Mutations in a minibinder designed against a Pseudomonas nucleotidyltransferase

A leucine in a surface loop was the most distinctive residue of the site on this Pseudomonas nucleotidyltransferase, with several side chains of the starting binder gathered around it. Beside it ran a target helix mixing charged and hydrophobic residues. All structures and effects described here came from comparing computed models, and none was measured.

Target sequence: MELAEFKDFLKSKPYSAVAEELIHKSSIHAFDSQKAYEDYKAPIKADHPHAHLVSIVGSANWKFSLNPDKNFRVFHEGSDIDIAIICADSYLKTWEELRRFHRDKYYSLGHSAQAALRRNGENVYSGFATPKWVPALTSELKRDHLKLTDKYSNKAVSYKQVNMMYFRNVAETIDYYVRSIRLANK

Starting binder: SNKFDKFLDEFYDFLEKILKKYGGNRDIFLRLFFSELSRLRKKYGISRSRVRRLLSDFFDDLFFLFFS

The two are predicted to dock like this:
Amino acid sequence: MELAEFKDFLKSKPYSAVAEELIHKSSIHAFDSQKAYEDYKAPIKADHPHAHLVSIVGSANWKFSLNPDKNFRVFHEGSDIDIAIICADSYLKTWEELRRFHRDKYYSLGHSAQAALRRNGENVYSGFATPKWVPALTSELKRDHLKLTDKYSNKAVSYKQVNMMYFRNVAETIDYYVRSIRLANK
Amino acid sequence: SNKFDKFLDEFYDFLEKILKKYGGNRDIFLRLFFSELSRLRKKYGISRSRVRRLLSDFFDDLFFLFFS
């Protein structure tokens, strides 16, 4: 698919319909076959047995970045693998840990750390949570997260860096990508 | 991987100890942090690139929590 065709696709129908199609694609740019993609996702699904959906998102899926700062940059050797995981359990557990850290530590932190915590809260409000944002060096949640991202950064994705994004449900995931599409179409 | 998991578990056990002992002394804490990270990387045969990714995740936390 060429960039012009991708841009036309982003405008071809309501943004929610575009977002829904993008997150459910079974044939994606980073993988040569649907079988290879499903084989890659299998251990992720096994690690998240309550997940409603596991999907590679971003340029690894649809070739072109939706980040407006990247101007539709093509997926390349230095690109990350972004994984959306629709799993209410993982989302809530991550949210609760971020919230607990904020409540316990906010006023004992310097200004830079306070600002970082506020930004992390705004990002969770926007639709997803990631244990990467837990600012505690010795969090069990963060340690487990680091083990998973290392596990998923394997040969199937040429050992690219893996980022995991936990969403509460499909509607929140669609809403997040509606905003991404809107920004990309500006 | 089993090697990375063991590496990380041992590193976290070490971090818990030095946070209790040296959490109030940034220079001593960081010296011990990087020294042990280097030792454990070699012990478990973890590539430098995997450790750099791990450090990226820790640097934001370390600098925001200690720097201010």

The 68-residue binder met the target mainly through its first and third helices. Below, residues numbered up to 68 belong to the binder and those above 100 to the target. Each design was made from, and compared with, the reference, meaning the best design up to that point.

Design 1. Leu8Phe/Tyr12Met/Phe58Ile changed the first and third helices. Leu8 had lain against target Arg143, Leu146 and Lys147, while Tyr12 and Phe58 both touched Leu137, the tyrosine also hydrogen-bonding to its backbone. Predicted affinity fell sharply. Phe8 kept the same partners and Ile58 added Leu146, but Met12 reached only Arg143, and binder Phe29 lost Leu137. Poorer coverage of the loop may have contributed, although no mutation could be singled out.

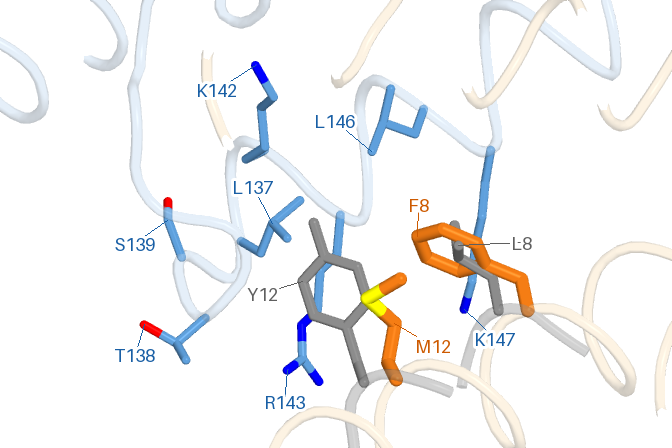
Tyr12Met and Leu8Phe near target Leu137, Arg143, Leu146 and Lys147, with old side chains gray, new ones orange and target residues blue. Each close-up shows one of several predicted models, with close polar atoms joined by dashes; the text counts only contacts that most of the models share.

Design 2. Glu16Lys/Asp57Ile/Asp60His replaced three acidic residues. Glu16 had touched target Thr138, Asp57 had paired with Lys132 beside Leu146, and Asp60 had no stable partner. Predicted affinity rose, and this became the reference. Lys16 formed a salt bridge with Glu140, despite lying near the positive Arg143. Ile57 rested against Lys132 and Lys142, whose long side chains offer nonpolar surface, and His60 grazed Ala116. The new charge pair and hydrophobic packing plausibly outweighed the lost Asp57 salt bridge and Tyr12's separation from Leu137.

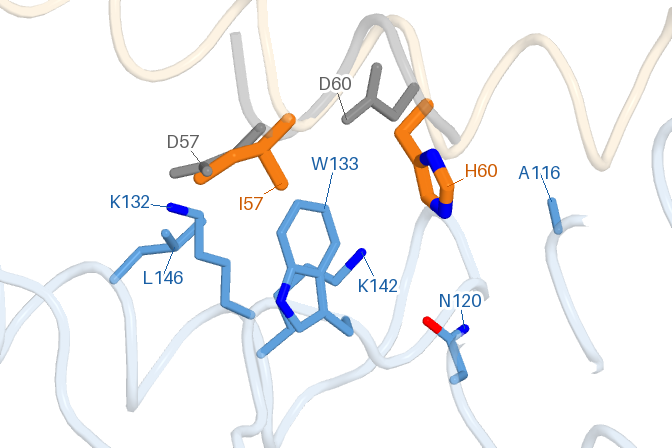
Asp57Ile and Asp60His with target Ala116, Lys132, Lys142 and Leu146.

Design 3. Arg53Asn/Leu54Val shortened neighboring residues in the third helix. Arg53 had hydrogen-bonded to target Ser153 and the Tyr159 backbone, and Leu54 had touched Leu146. The design ranked far lower. Asn53 retained only a contact with Gln161, and Val54 had no lasting partner. Both side chains were probably too short to reach as their predecessors had.

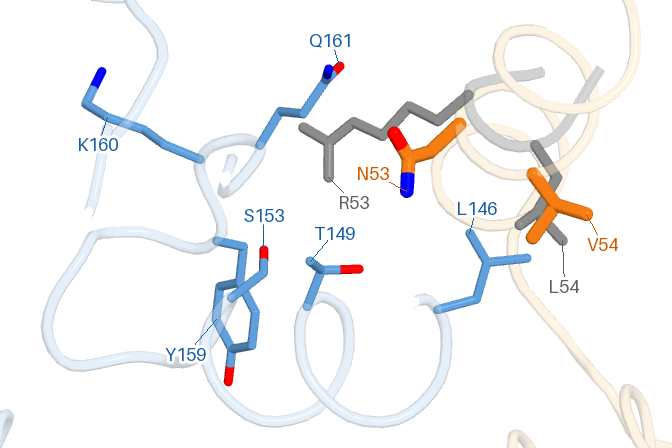
Arg53Asn and Leu54Val facing target Leu146, Ser153, Tyr159 and Gln161.

Design 4. Asp5Asn/Ser56Arg altered a residue resting on target Lys147 and a serine with no consistent contact. Predicted affinity was essentially unchanged, and the reference was kept. Asn5 still touched Lys147, while Arg56 only brushed Gln161, suggesting that the negative charge at position 5 mattered little.

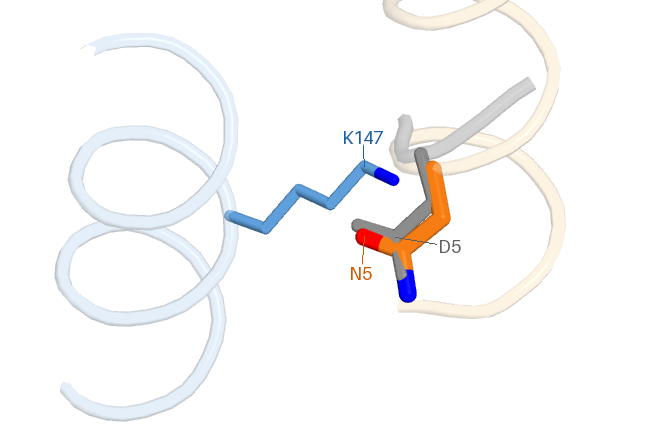
Asp5Asn beside target Lys147.

Design 5. Leu54Val/Leu65Asp replaced the leucine lying on target Leu146 and another that skimmed Leu137. The pair was expected to reduce affinity greatly. Val54 hardly reached Leu146. Asp65 hydrogen-bonded to the backbone of Ser112 and Ala113, but binder Phe64 lost Phe101 and Leu109. The new polar bonds may have come at the expense of hydrophobic packing.

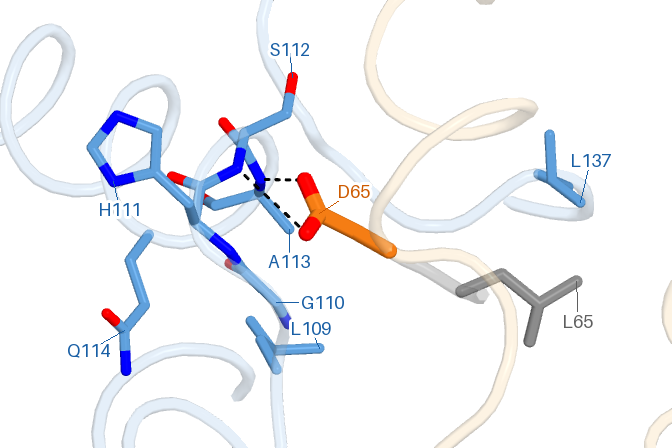
Leu65Asp near target Gly110, Ser112, Ala113 and Leu137.

Design 6. Phe58Leu/Phe67Asn removed an aromatic ring that touched target Leu137 and another, in the binder's tail, that had no regular partner. The design came out ahead in the prediction and became the reference. Leu58 settled against Lys142 and Leu146, Asn67 made a backbone-to-backbone hydrogen bond with Gly110, and Tyr12 regained Leu137. Leucine may have fitted the target helix better, and asparagine may have suited an exposed tail, but their contributions were not separated.

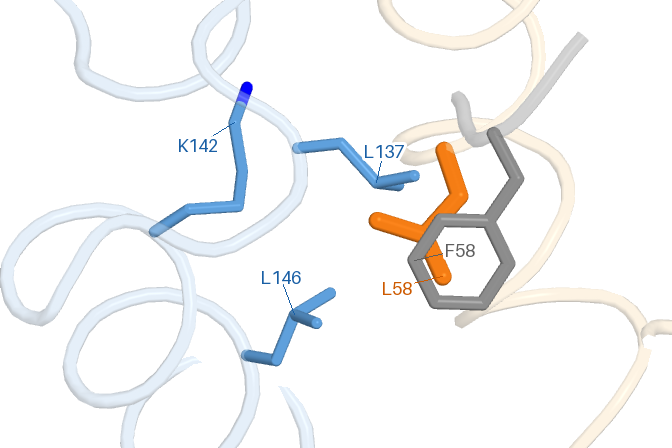
Phe58Leu among target Leu137, Lys142 and Leu146.

Design 7. Arg53Phe/Leu54Val exchanged the arginine bonded to target Ser153 and Tyr159 for an aromatic residue and shortened the leucine on Leu146. Predicted affinity was much lower. Phe53 lay against Thr149 and Gln161 but could not supply the side-chain hydrogen bonds, and Val54 made only marginal contact. Leu54Val was common to designs 3, 5 and 7, which made it a suspect, though it was never tested alone.

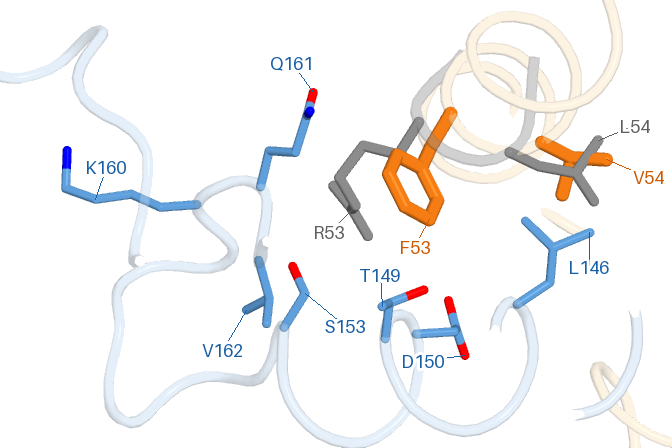
Arg53Phe and Leu54Val with target Leu146, Thr149, Ser153 and Gln161.

Design 8. Tyr12Met/His60Trp replaced the tyrosine spanning target Leu137, Thr138, Arg143 and Leu146, and a histidine that in this reference hydrogen-bonded to Asn120 and the Lys132 backbone beside Trp133 and Pro135. The design ranked about level and was not adopted. Met12 touched only Arg143, and Trp60 made glancing contacts. A new salt bridge from binder Asp13 to Arg143 may have compensated, but the contacts did not readily explain the tolerance. Tyr12Met thus seemed unlikely to account for design 1 by itself.

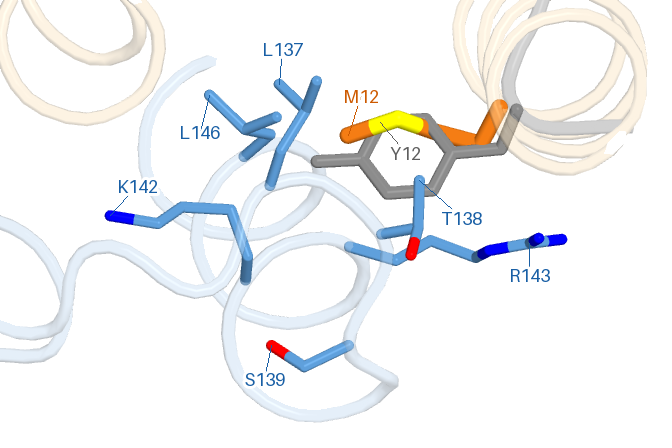
Tyr12Met near target Leu137, Thr138, Arg143 and Leu146.

Design 9. Asp9Glu/Asp61Val lengthened the acid paired with target Arg143 and Lys147 and replaced another that paired with Lys142 beside Pro135 and Leu137. Predicted affinity dropped steeply. Glu9 preserved both salt bridges, whereas Val61 touched only Pro135, and His60 lost its bond to Asn120. Leaving Lys142 without its acidic partner was the likelier cause.

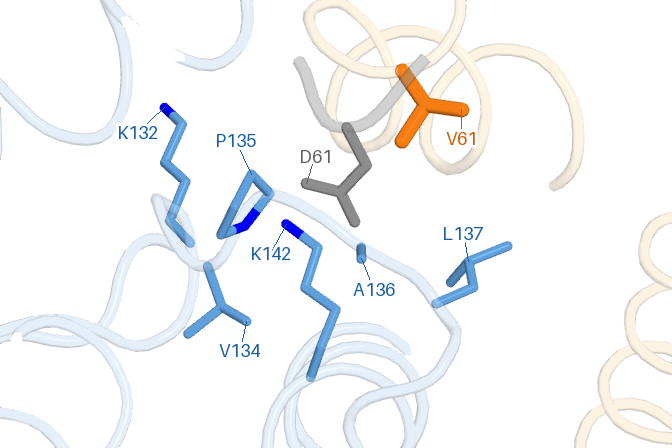
Asp61Val beside target Pro135, Leu137 and Lys142.

Design 10. Asp5Phe/Lys16Asp/Asp61Ser changed the residue on target Lys147 and the salt-bridge partners of Glu140 and Lys142. The design came out behind in the prediction. Phe5 stayed on Lys147, Asp16 hydrogen-bonded to Thr138, and Ser61 hydrogen-bonded to Lys142 and the backbone of Val134 and Pro135. These bonds apparently fell short of replacing the charge pairs, although serine's polarity might explain why the loss was milder than in design 9.

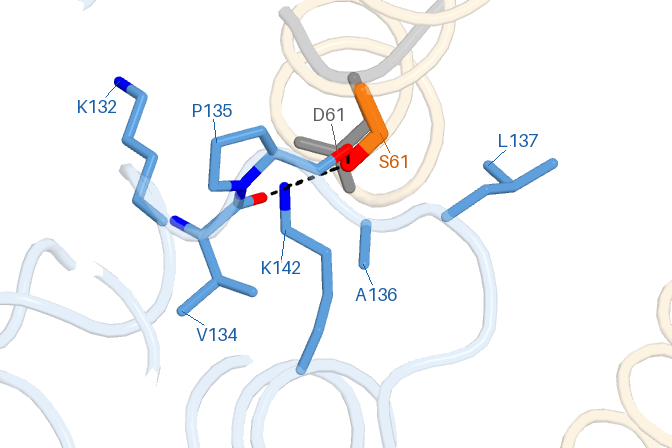
Asp61Ser with target Val134, Pro135, Leu137 and Lys142.

Design 11. Leu8Lys/Arg53Leu/Phe64Leu acted at widely separated points. Leu8 had touched target Arg143, Leu146 and Lys147, Arg53 had bonded to Ser153 and Tyr159, and Phe64 had nestled among Phe101, Leu109, Ala113, Ala116, Leu117 and Pro135. The design ranked far lower. The model could not place the binder reliably, so new contacts could not be assigned. A positive charge beside basic residues, lost hydrogen bonds and a smaller hydrophobic anchor were all possible causes.

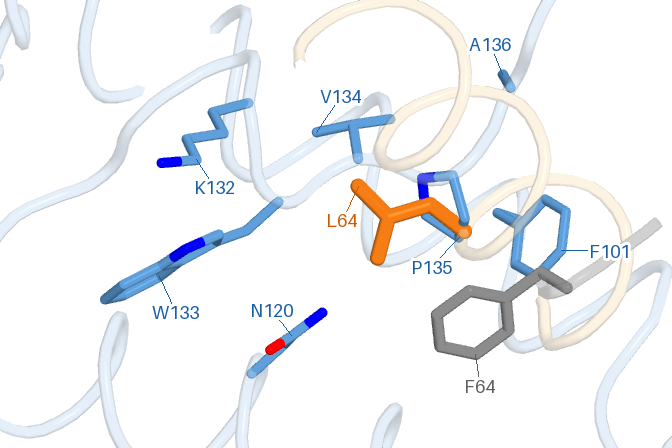
Phe64Leu, with the variant laid onto the earlier design's pose, near target Phe101, Asn120, Trp133 and Pro135.

Design 12. Asp9Trp/Tyr12Gly/Phe63Met replaced the acid bridging target Arg143 and Lys147, the tyrosine at the Leu137 loop and a ring lying on Ser112 and Ala113. Predicted affinity fell by a wide margin. Trp9 and Gly12 scarcely met the target, and Met63 had no persistent contact. Lost charge pairing and packing probably combined, and glycine may also have destabilized the first helix.

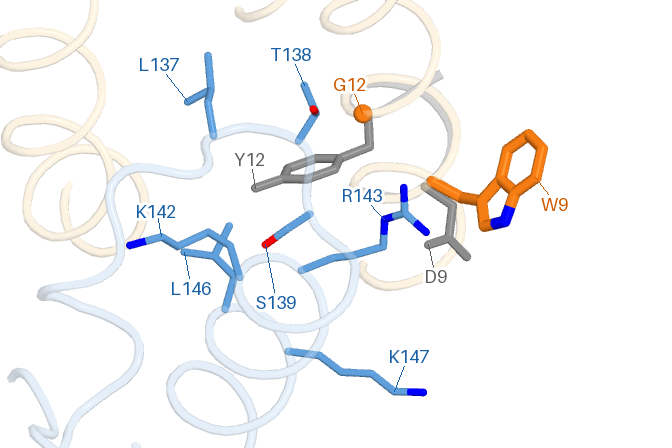
Tyr12Gly and Asp9Trp facing target Leu137, Thr138, Arg143 and Lys147.

Design 13. Asp5Met/His60Gln altered the residue on target Lys147 and the histidine bonded to Asn120 and Lys132. Predicted affinity was lower. Met5 kept its contact, but Gln60 only grazed Asn120, Lys132 and Trp133. Since tryptophan had been tolerated in design 8 without the hydrogen bonds, a ring at position 60 may have mattered more than those bonds. A cost from Met5 could not be excluded.

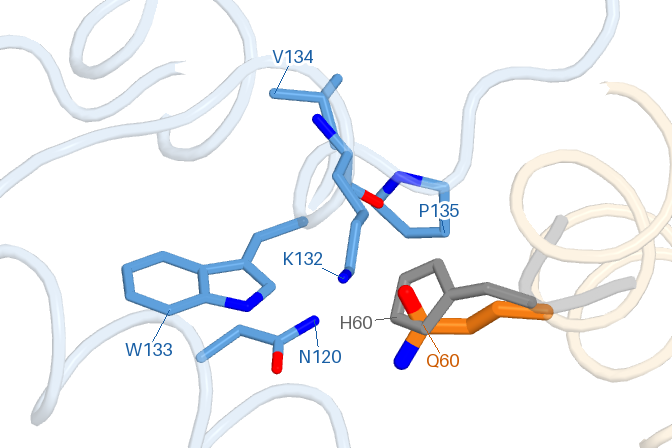
His60Gln near target Asn120, Lys132 and Trp133.

Design 14. Phe4Gly/His60Glu/Ser68Met changed a ring resting on target Asp150, the histidine beside Trp133 and Pro135, and the terminal serine, which lightly touched Ser108 to Gly110. The design came out far behind in the prediction. Gly4 only just reached Asp150, neither Glu60 nor Met68 held a contact, and Leu8 lost Arg143. The result again fitted a preference for a ring at position 60, though glycine could also have loosened the first helix.

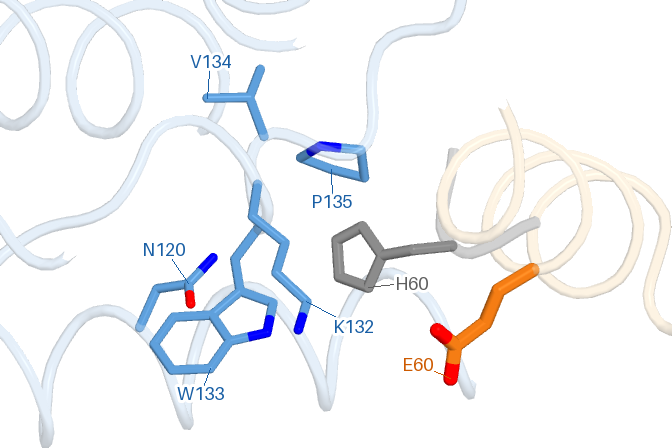
His60Glu with target Asn120, Lys132, Trp133 and Pro135.

Design 15. Phe29Ile/Ile57Phe exchanged residue types between a second-helix position touching target Leu137 and a third-helix position against Lys132, His145, Leu146 and Thr149. The exchange was expected to reduce affinity. Ile29 lost the target, and Phe57 traded His145 for Gln161, while Leu58 and His60 each lost a contact. Isoleucine was perhaps too short at 29, and phenylalanine too bulky at 57.

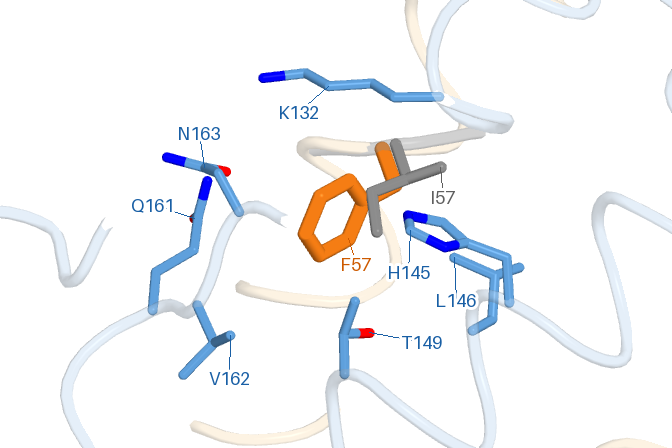
Ile57Phe among target Lys132, His145, Leu146, Thr149 and Gln161.

Design 16. Phe29Glu/Phe63Leu replaced the rings on target Leu137 and on Ser112 and Ala113. Predicted affinity was far lower. Glu29 made no stable contact, Leu63 only skimmed Ser112 and Ala116, and nearby third-helix contacts were lost. A charged group was probably a poor neighbor for Leu137, and leucine, like methionine earlier, seemed unable to cover the shallow surface beneath Phe63.

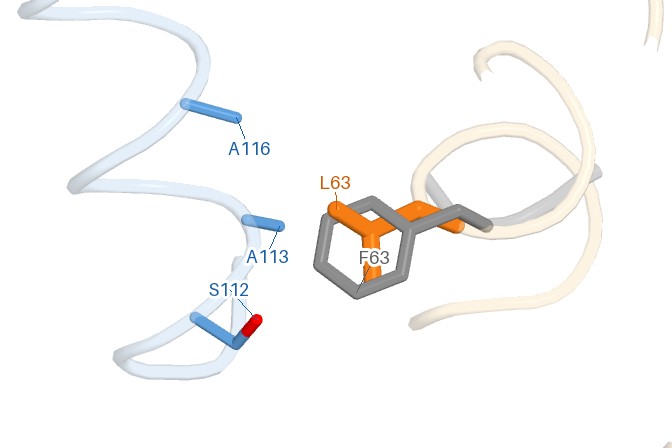
Phe63Leu beside target Ser112, Ala113 and Ala116.

Design 17. Leu8Ala/Ile57Arg/Asn67Phe changed two aliphatic residues flanking target Leu146 and the tail residue bonded to Gly110. The design ranked much lower. Ala8 retained only Lys147, and Phe67 lost the backbone bond. Arg57 hydrogen-bonded to Thr149 and still touched Leu146, but left Lys132 and His145. Thinner packing and an added positive charge near Lys132 were plausible reasons.

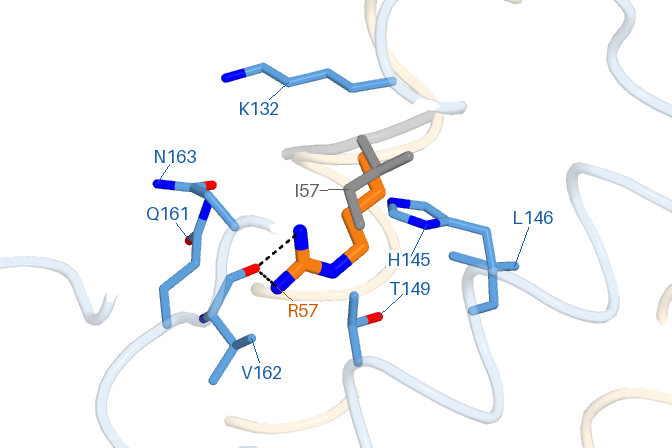
Ile57Arg with target Lys132, His145, Leu146 and Thr149.

Design 18. Ser56Asn/Leu65Gln replaced a serine that in this reference hydrogen-bonded to target Gln161 and a leucine at the fringe of Leu137. Predicted affinity held about steady, and the reference was retained. Asn56 kept the hydrogen bond, and Gln65 had no regular partner, suggesting that the leucine had contributed little.

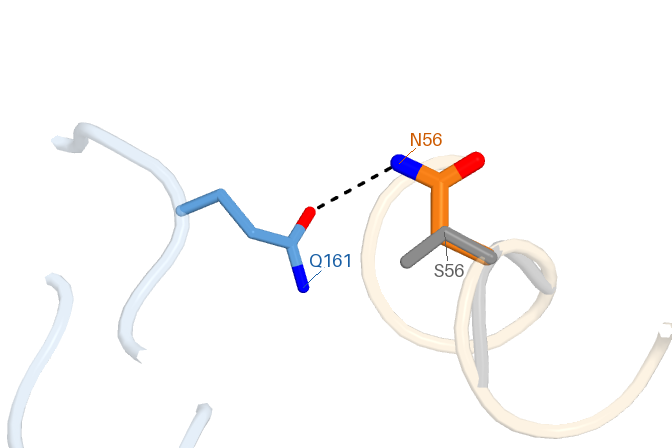
Ser56Asn beside target Gln161.

Design 6 was the best overall, carrying Glu16Lys/Asp57Ile/Phe58Leu/Asp60His/Phe67Asn. It ranked far higher than the starting binder, and its interface was predicted with confidence.

Final binder: SNKFDKFLDEFYDFLKKILKKYGGNRDIFLRLFFSELSRLRKKYGISRSRVRRLLSILFHDLFFLFNS

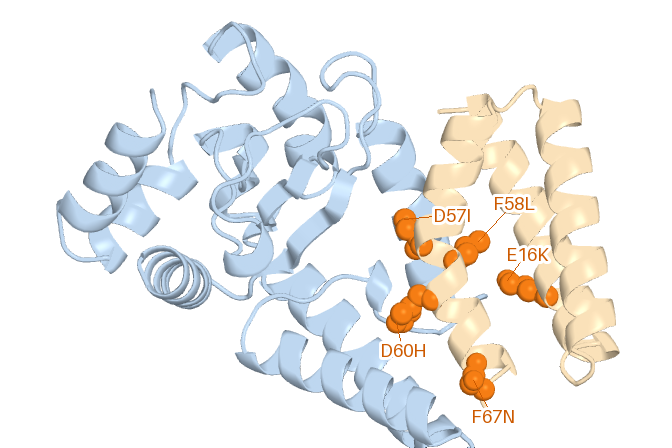
The whole final complex, with the target pale blue, the binder pale orange and side chains differing from the start shown as orange spheres.

Because mutations always came in groups, the preferences at single positions remained inferences. The predictions favored a hydrophobic core of binder Leu8, Leu54, Ile57 and Leu58 around target Leu146, with Phe29 and Tyr12 at Leu137, and Phe63 and Phe64 on the patch around Ala113. Around this core they favored acids at 9 and 61 for target Arg143, Lys147 and Lys142, lysine at 16 for Glu140, and arginine at 53 to reach Ser153 and Tyr159. Position 60 did best with histidine or tryptophan, and position 67 with asparagine.

Some latitude appeared at position 56, and for Asn5, Met12 and Gln65. The predictions disfavored designs that shortened Leu8 or Leu54, put glycine in the first helix, placed charges at 8, 29 or 65, substituted arginine for Ile57, or gave up Arg53, Asp61 or the phenylalanines at 29, 63 and 64.